Scientist: How can a helical minibinder grip a surface made mostly of β-strands, where greasy and aromatic side chains lie among acids and exposed backbone groups?

Colleague: That is the problem posed by this nuclear transport factor 2 family protein from a Chloroflexota bacterium. Every structure and binding effect here is computed, and none is an experimental measurement.

Scientist: The target sequence is: MPMMTVRGRVQGTRTARASEGVAMSEHPNVALVRRGYEAFANGDAETLAELIAEDAVWHVGGRNLFTDTYRGREAIFTYFRKLRDFTNETIAVEVHDVLANDEHAVALVHMTGRRARNELDSLATTSFHMRDGRVTEAWTFHENQYAADEFFSYRKHSQDRMP

The 70-residue starting binder is: MSNSWEEIFRQLIEAFKEARDRARRKGNKKALRETRRFYRLALKQVKKFKDEGDARPEYDELQRLIREVR

Backbone model:
Amino acid sequence: MPMMTVRGRVQGTRTARASEGVAMSEHPNVALVRRGYEAFANGDAETLAELIAEDAVWHVGGRNLFTDTYRGREAIFTYFRKLRDFTNETIAVEVHDVLANDEHAVALVHMTGRRARNELDSLATTSFHMRDGRVTEAWTFHENQYAADEFFSYRKHSQDRMP
Amino acid sequence: MSNSWEEIFRQLIEAFKEARDRARRKGNKKALRETRRFYRLALKQVKKFKDEGDARPEYDELQRLIREVR
Repeated sequence: MPMMTVRGRVQGTRTARASEGVAMSEHPNVALVRRGYEAFANGDAETLAELIAEDAVWHVGGRNLFTDTYRGREAIFTYFRKLRDFTNETIAVEVHDVLANDEHAVALVHMTGRRARNELDSLATTSFHMRDGRVTEAWTFHENQYAADEFFSYRKHSQDRMP
Repeated sequence: MSNSWEEIFRQLIEAFKEARDRARRKGNKKALRETRRFYRLALKQVKKFKDEGDARPEYDELQRLIREVR
């Protein structure tokens, strides 16, 4: 288990409550990215639309059914929906850490999912470009890309051409 | 306020040190190895940005710190 418990030291932060303008304990884009992962997990397209720029670009690596560069919010949401469908809604993301400033963010996550008898259990990272409190570009990378490619490449039930 | 990848690398360095030091204080070798895995992956992810904003020294520092974990 990573040192996820460190994030639980809320009391140790004694972070500015209520200094409302600026004295936040962490950069606002950290909270934004965390909200994004929660919205993804819940299929909350409305919240995702607030957090992802209309002209955003999402780069998905590897060599699998989902590998592509998705341009524009609509294409990105189609990709998210297909991930959920592909895994029978079992895809889940546990956020380990998020680092951010005004223009960049990096999320360290543990991604899991199931499809038939196959399981995904992967550490992954996503880097983001941010502008005006929205994601404008993202790159996702798995620790074991071969295992991720194997999981995301099964085609037995559907030969739909997704790319 | 810093908006460069250099600042993100510095945040990664501090986050790694905190996680490393906490795992060491507890004598939790499994947590230490898992911390190394996460931050090595983070390093690979951000590698392409090390030359943006002159972040190469911070990238090299993080790499060195991760390599020193046993």

The first trial is Leu41→Val, in binder helix 2. The leucine touches target Leu123 to Thr125 and Phe141 to Glu143. What's the binding outcome?

Colleague: A predicted improvement, so it becomes the baseline. Valine keeps only Leu123, Ala124 and Glu143, but the backbone of binder Ala42 now hydrogen-bonds to target Thr125. The shorter side chain may let the helix settle closer.

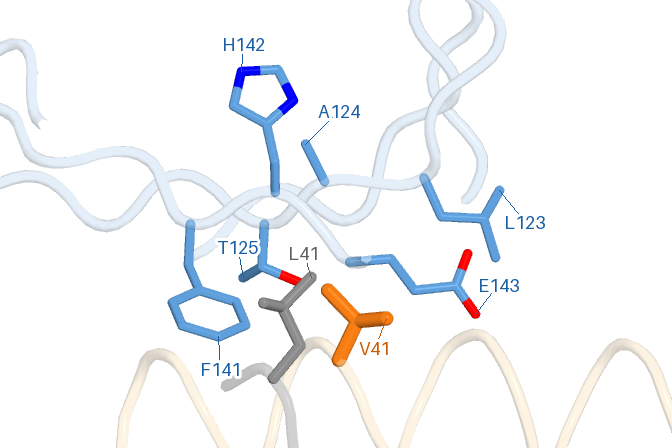
Leu41→Val near target Leu123, Ala124 and Glu143, with the old side chain gray, the new one orange and target residues blue. Here and below, any dashes link polar atoms that lie close in one sampled model; the description keeps to bonds found in a majority of the models.

Scientist: Ala19, in helix 1, has no stable contact with the target. Is Ala19→Lys deleterious?

Colleague: No, the prediction is favorable, and it carries forward. Lysine forms a salt bridge with target Asp97, probably because it is long enough to reach a charge that alanine cannot.

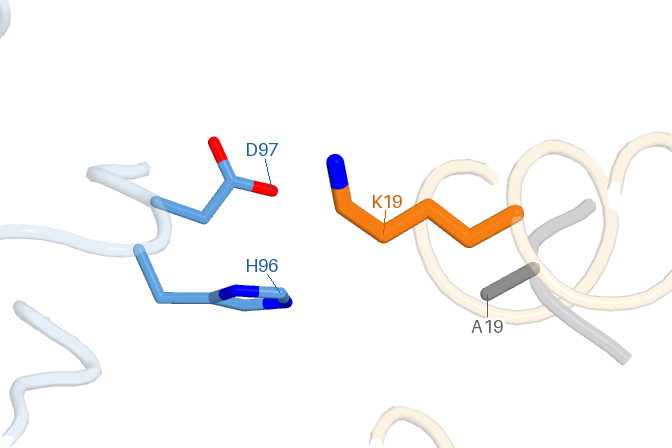
Ala19→Lys beside target His96 and Asp97.

Scientist: Next is Phe38→Leu/Val41→Pro/Phe49→Tyr, all in helix 2. Phe38 rests on target His96, Leu108, Val109 and Leu123, Val41 on Leu123, Ala124 and Glu143, and Phe49 on Trp139. I need a binder at least as good as the baseline. Does this clear that bar?

Colleague: No, it is predicted to fall far short. Leu38 loses Val109, Pro41 retains only Glu143, and Tyr49 merely grazes the target. Proline lacks the amide hydrogen a helix needs, which makes it a suspect, but the mutations' effects can't be separated.

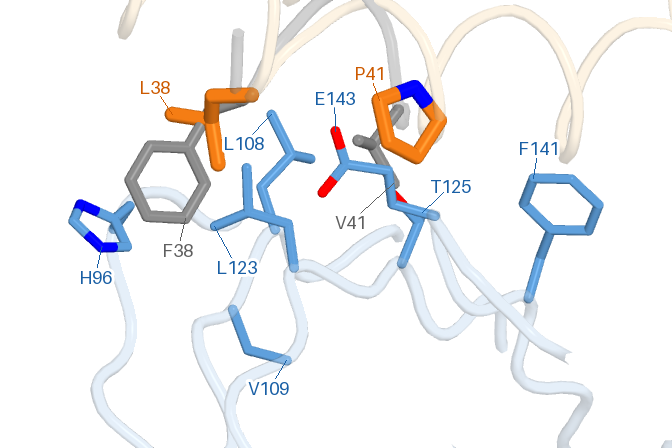
Phe38→Leu and Val41→Pro near target His96, Leu108, Leu123 and Glu143.

Scientist: Arg37, in helix 2, lies against target Leu123 and forms a salt bridge with Glu143. How does binding shift, if at all, with Arg37→Trp?

Colleague: Sharply downward, in the prediction. Tryptophan adds contact with Ala124 and His142, but the salt bridge goes, as does binder Ala42's hydrogen bond. Extra surface apparently can't replace the charge pairing.

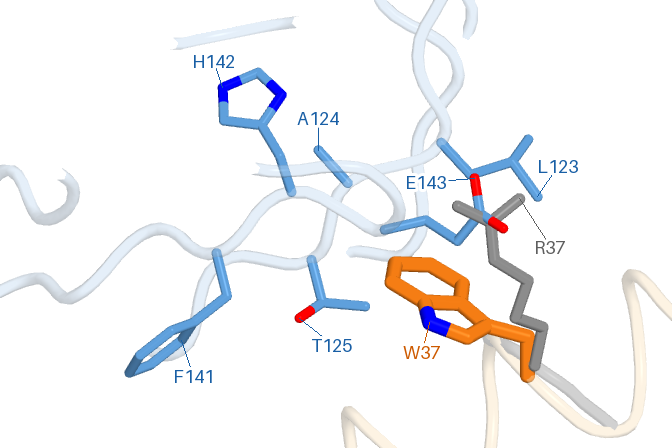
Arg37→Trp near target Leu123, His142 and Glu143, with the old binder laid onto the new pose.

Scientist: Gln11 and Leu12, in helix 1, touch target Leu99, and Gln11 hydrogen-bonds to Ala100's backbone. Lys48, in helix 2, lies on Trp139. Rate Gln11→Arg/Leu12→Ser/Lys48→Arg: helps, hurts, or neutral?

Colleague: It hurts predicted binding badly. The binder can't be placed reliably, so there are no new contacts to interpret. Serine could strip hydrophobic cover from Leu99, but that is conjecture.

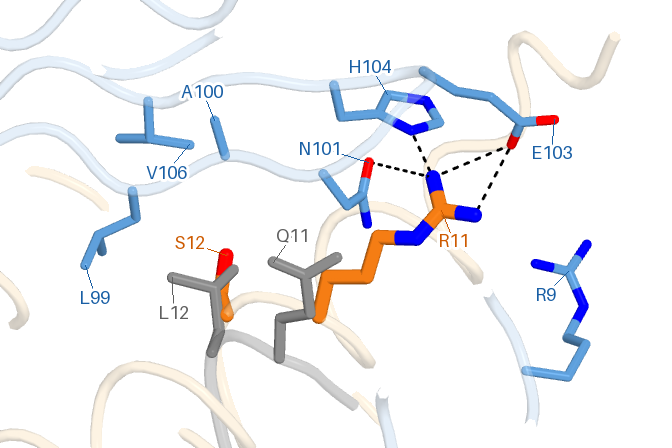
Gln11→Arg and Leu12→Ser near target Leu99, Ala100 and Asn101.

Scientist: Ile8, in helix 1, nestles against target Ala100, Asn101 and His104. Is Ile8→Met worse at binding than the baseline?

Colleague: Yes, much worse by prediction. Methionine leaves Asn101 and reaches Leu99, Ala105 and Val106, while binder Trp5, Gln11 and Val41 each lose some packing. The longer, more flexible chain may disturb how the helices sit.

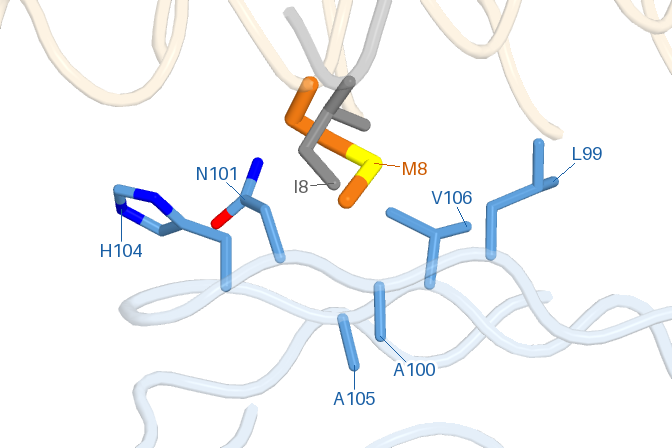
Ile8→Met among target Leu99, Ala100, His104 and Val106.

Scientist: Glu7, in helix 1, hydrogen-bonds to target Asn101. What comes of Glu7→Asn?

Colleague: No meaningful shift is predicted, so Glu7 stays. Asparagine also bonds to Asn101, suggesting that the charge is dispensable here.

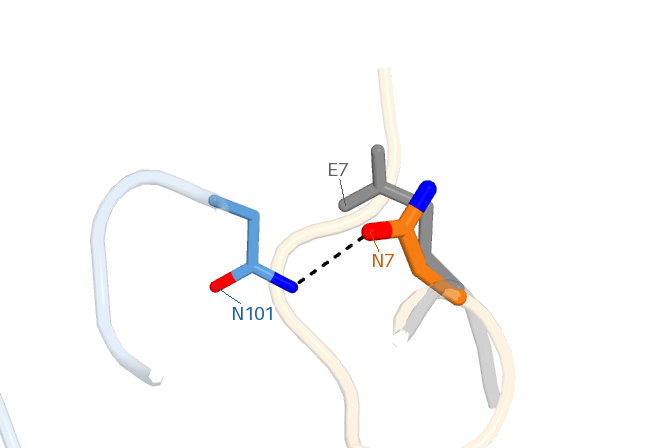
Glu7→Asn beside target Asn101.

Scientist: Now Phe38→Trp/Lys48→Tyr/Phe49→His. Phe38 still covers the target patch around Leu108, and the other two touch Trp139. Is the combination deleterious?

Colleague: No, it is computed to be advantageous and becomes the baseline. Trp38 extends to target His110, Tyr48 spans Trp139 and Phe141, and His49 keeps Trp139 while hydrogen-bonding to Ser127. Broad rings plausibly suit these aromatic patches, though no single mutation can take the credit.

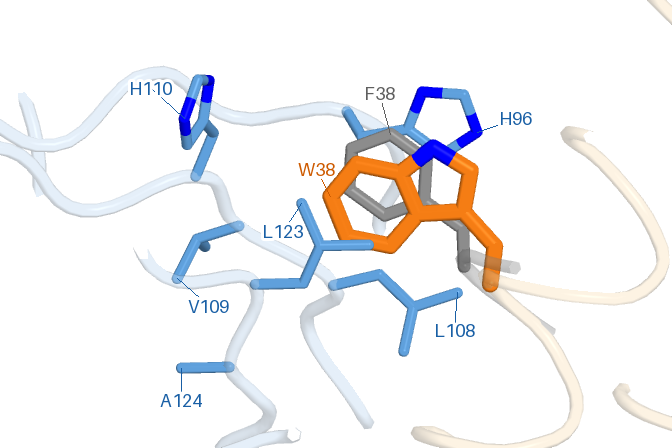
Phe38→Trp against target His96, Leu108, His110 and Leu123.

Scientist: Lys44, in helix 2, touches target Phe141 and Glu143 and hydrogen-bonds to the backbones of His142 and Glu143. Does Lys44→Arg at least match the baseline?

Colleague: No, its predicted binding falls short. Arginine keeps the hydrogen bonds but loses the packing against Glu143. Its broad, flat tip may fit less well despite the identical charge.

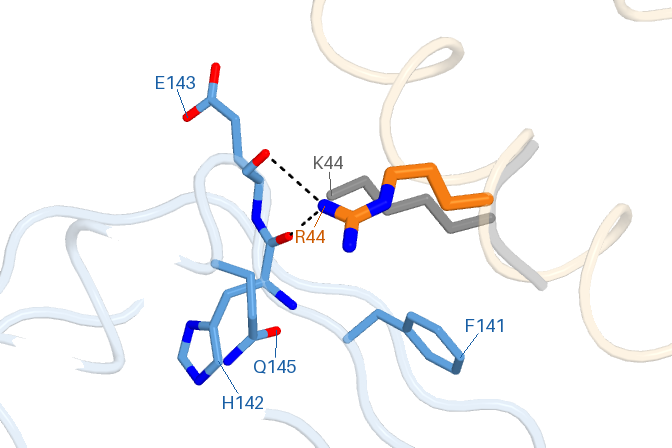
Lys44→Arg beside target Phe141, His142 and Glu143.

Scientist: Ala15, in helix 1, touches target Leu99. Which way, if any, does Ala15→Leu move binding?

Colleague: Predicted binding drops steeply. Leucine keeps Leu99 and also meets Asp97, while binder Gln11 loses its bond to target Ala100. It probably crowds a tight gap and puts a greasy group beside an acid.

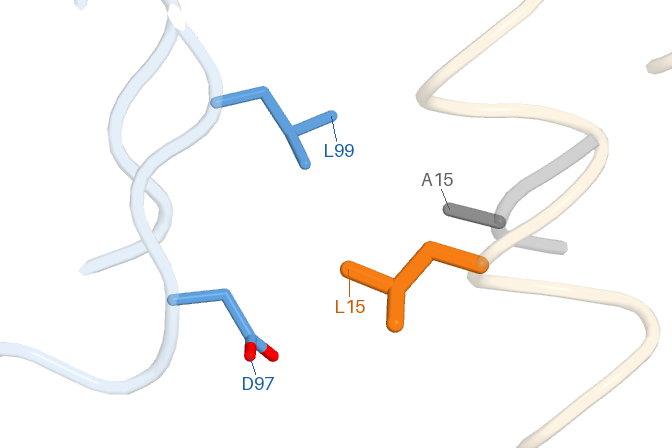
Ala15→Leu beside target Asp97 and Leu99.

Scientist: Asn3, in the binder's opening loop, touches target Glu103 and bonds through its backbone to His104. Lys44 holds Phe141 to Glu143, and Tyr48 covers Trp139 and Phe141. Does Asn3→Glu/Lys44→Arg/Tyr48→Arg help, hurt, or do neither?

Colleague: It is predicted to hurt greatly. Glu3 gains hydrogen bonds but sits near the like charge of target Asp102. Arg44 retains only Phe141, and Arg48 only Trp139. Repulsion and lost contacts may both contribute.

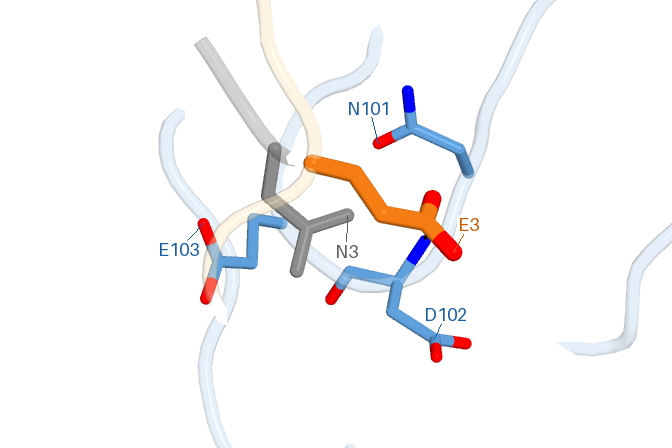
Asn3→Glu near target Asn101, Asp102 and Glu103.

Scientist: Phe9, in helix 1, only brushes target Val106. Is Phe9→Tyr worse than the baseline?

Colleague: Yes, far worse in the model. Tyrosine makes no lasting target contact, and binder Gln11, Ala42 and Lys44 lose interactions. The hydroxyl might upset the binder's own packing, but the contacts don't establish that.

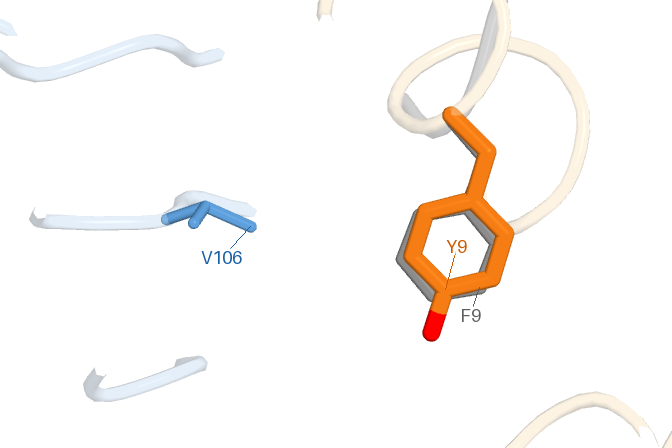
Phe9→Tyr near target Val106.

Scientist: Met1, at the binder's tip, has no persistent target contact. What's the outcome of Met1→Ser?

Colleague: A predicted reduction. Serine makes no such contact either. Binder Ala42 and Lys44 lose some packing, but nothing clearly explains the result.

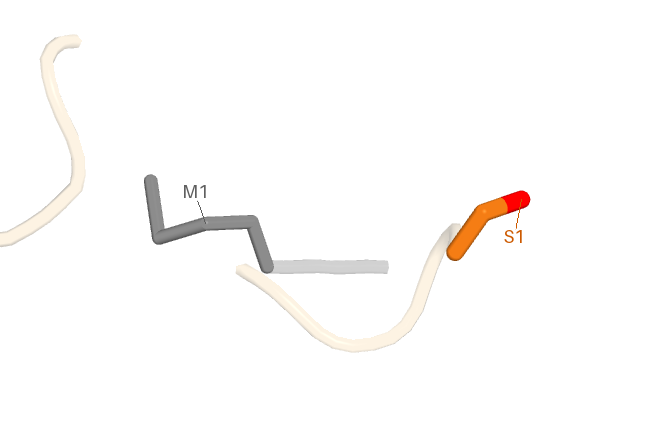
Met1→Ser, with the old binder laid onto the new pose and no target residue close enough to draw.

Scientist: Trp38 spreads across target His96, Leu108, Val109, His110 and Leu123. Is Trp38→Leu deleterious?

Colleague: Yes, the predicted loss is large. Leucine reaches only His96 and Leu108, so this patch seems to need a broad ring. Leu38 may also have contributed to the decline when it accompanied Pro41 and Tyr49.

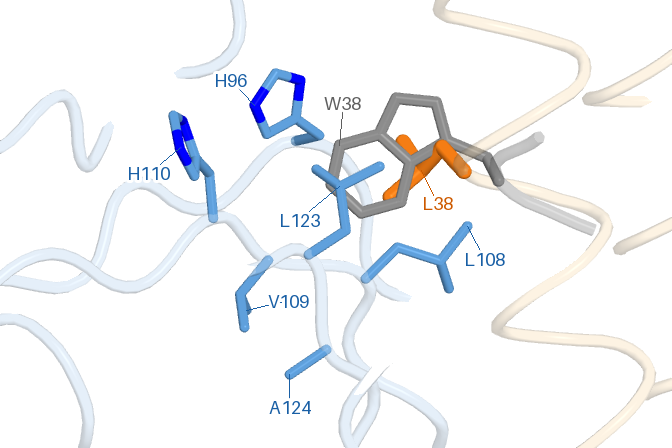
Trp38→Leu facing target His96, Leu108, His110 and Leu123.

Scientist: Trp5, in helix 1, lies against target His104, Ser127 and Trp139. Does Trp5→Gln clear the bar set by the baseline?

Colleague: No, it is predicted to bind less well. Glutamine keeps only His104, presumably lacking the flat surface to bridge across to Trp139.

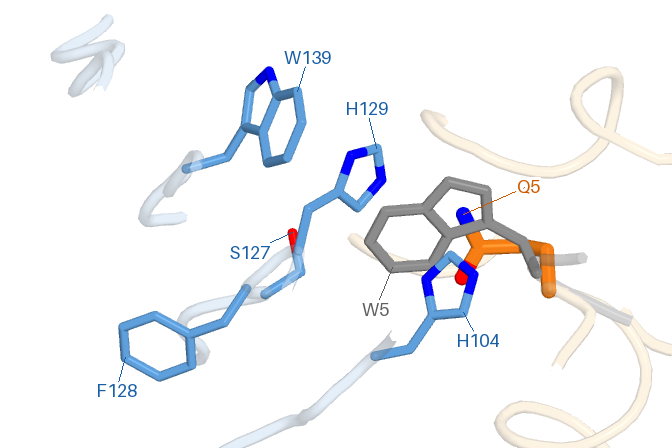
Trp5→Gln near target His104, Ser127 and Trp139.

Scientist: Consider Glu34→Leu/Lys44→Arg/Tyr48→Arg, in helix 2. Glu34 has no regular target contact, Lys44 holds Phe141 to Glu143, and Tyr48 covers Trp139 and Phe141. How does binding shift, if at all?

Colleague: Downward, by prediction. Leu34 finds no steady partner, Arg44 loses its hydrogen bonds, and Arg48 loses Phe141. The drop is milder than when these arginines accompanied Glu3. That fits repulsion at position 3, though Leu34 differs too.

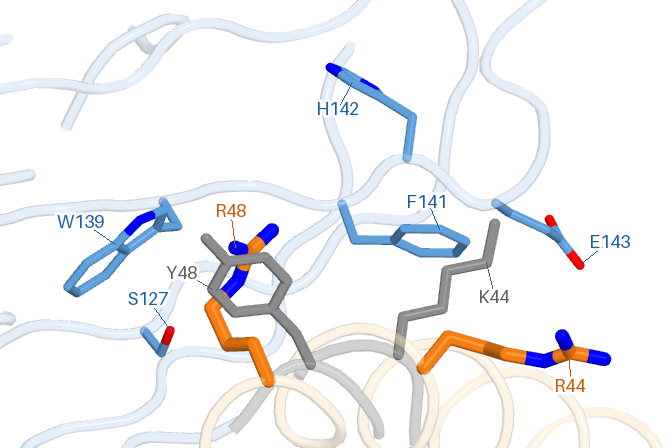
Lys44→Arg and Tyr48→Arg near target Trp139, Phe141 and Glu143.

Scientist: Which design is best overall?

Colleague: The one carrying Ala19→Lys/Phe38→Trp/Leu41→Val/Lys48→Tyr/Phe49→His. It is predicted to bind far better than the start, with a confidently modelled interface.

Its sequence is: MSNSWEEIFRQLIEAFKEKRDRARRKGNKKALRETRRWYRVALKQVKYHKDEGDARPEYDELQRLIREVR

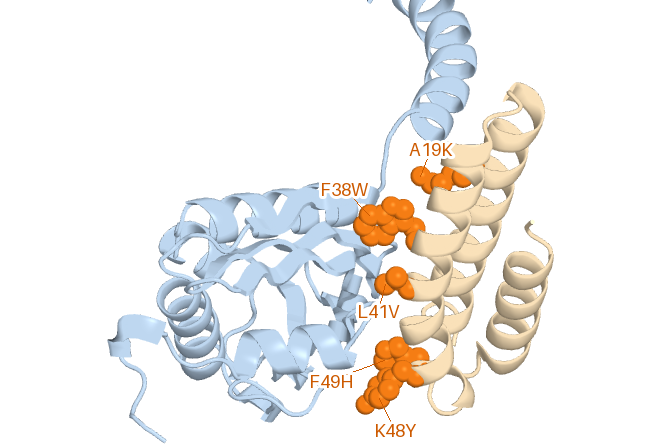
The final complex, with the target pale blue, the binder pale orange and side chains that differ from the start shown as orange spheres.

Scientist: So what does this target want from a binder?

Colleague: The predictions favor large aromatics at binder position 38, over the target's Leu108 patch, and at position 5, between His104 and Trp139. Tyr48 and His49 appear to suit the area around Trp139, though they are supported only together with Trp38. Binder Lys19 and Arg37 pair with target Asp97 and Glu143, Lys44 bonds to the backbone around Glu143, and Gln45, never varied, bonds to Thr125, Ser127 and Trp139.

Close-packed positions favor compact side chains: binder Ile8, Ala15 and Val41. Keep Phe9 too, despite its faint target contact. Avoid extra length at 8, 15 and 41, leucine at 38, arginine at 44 and losing the charge at 37. With less certainty, avoid proline in helix 2 and an acid near target Asp102. Touching more of the target does not by itself improve predicted binding.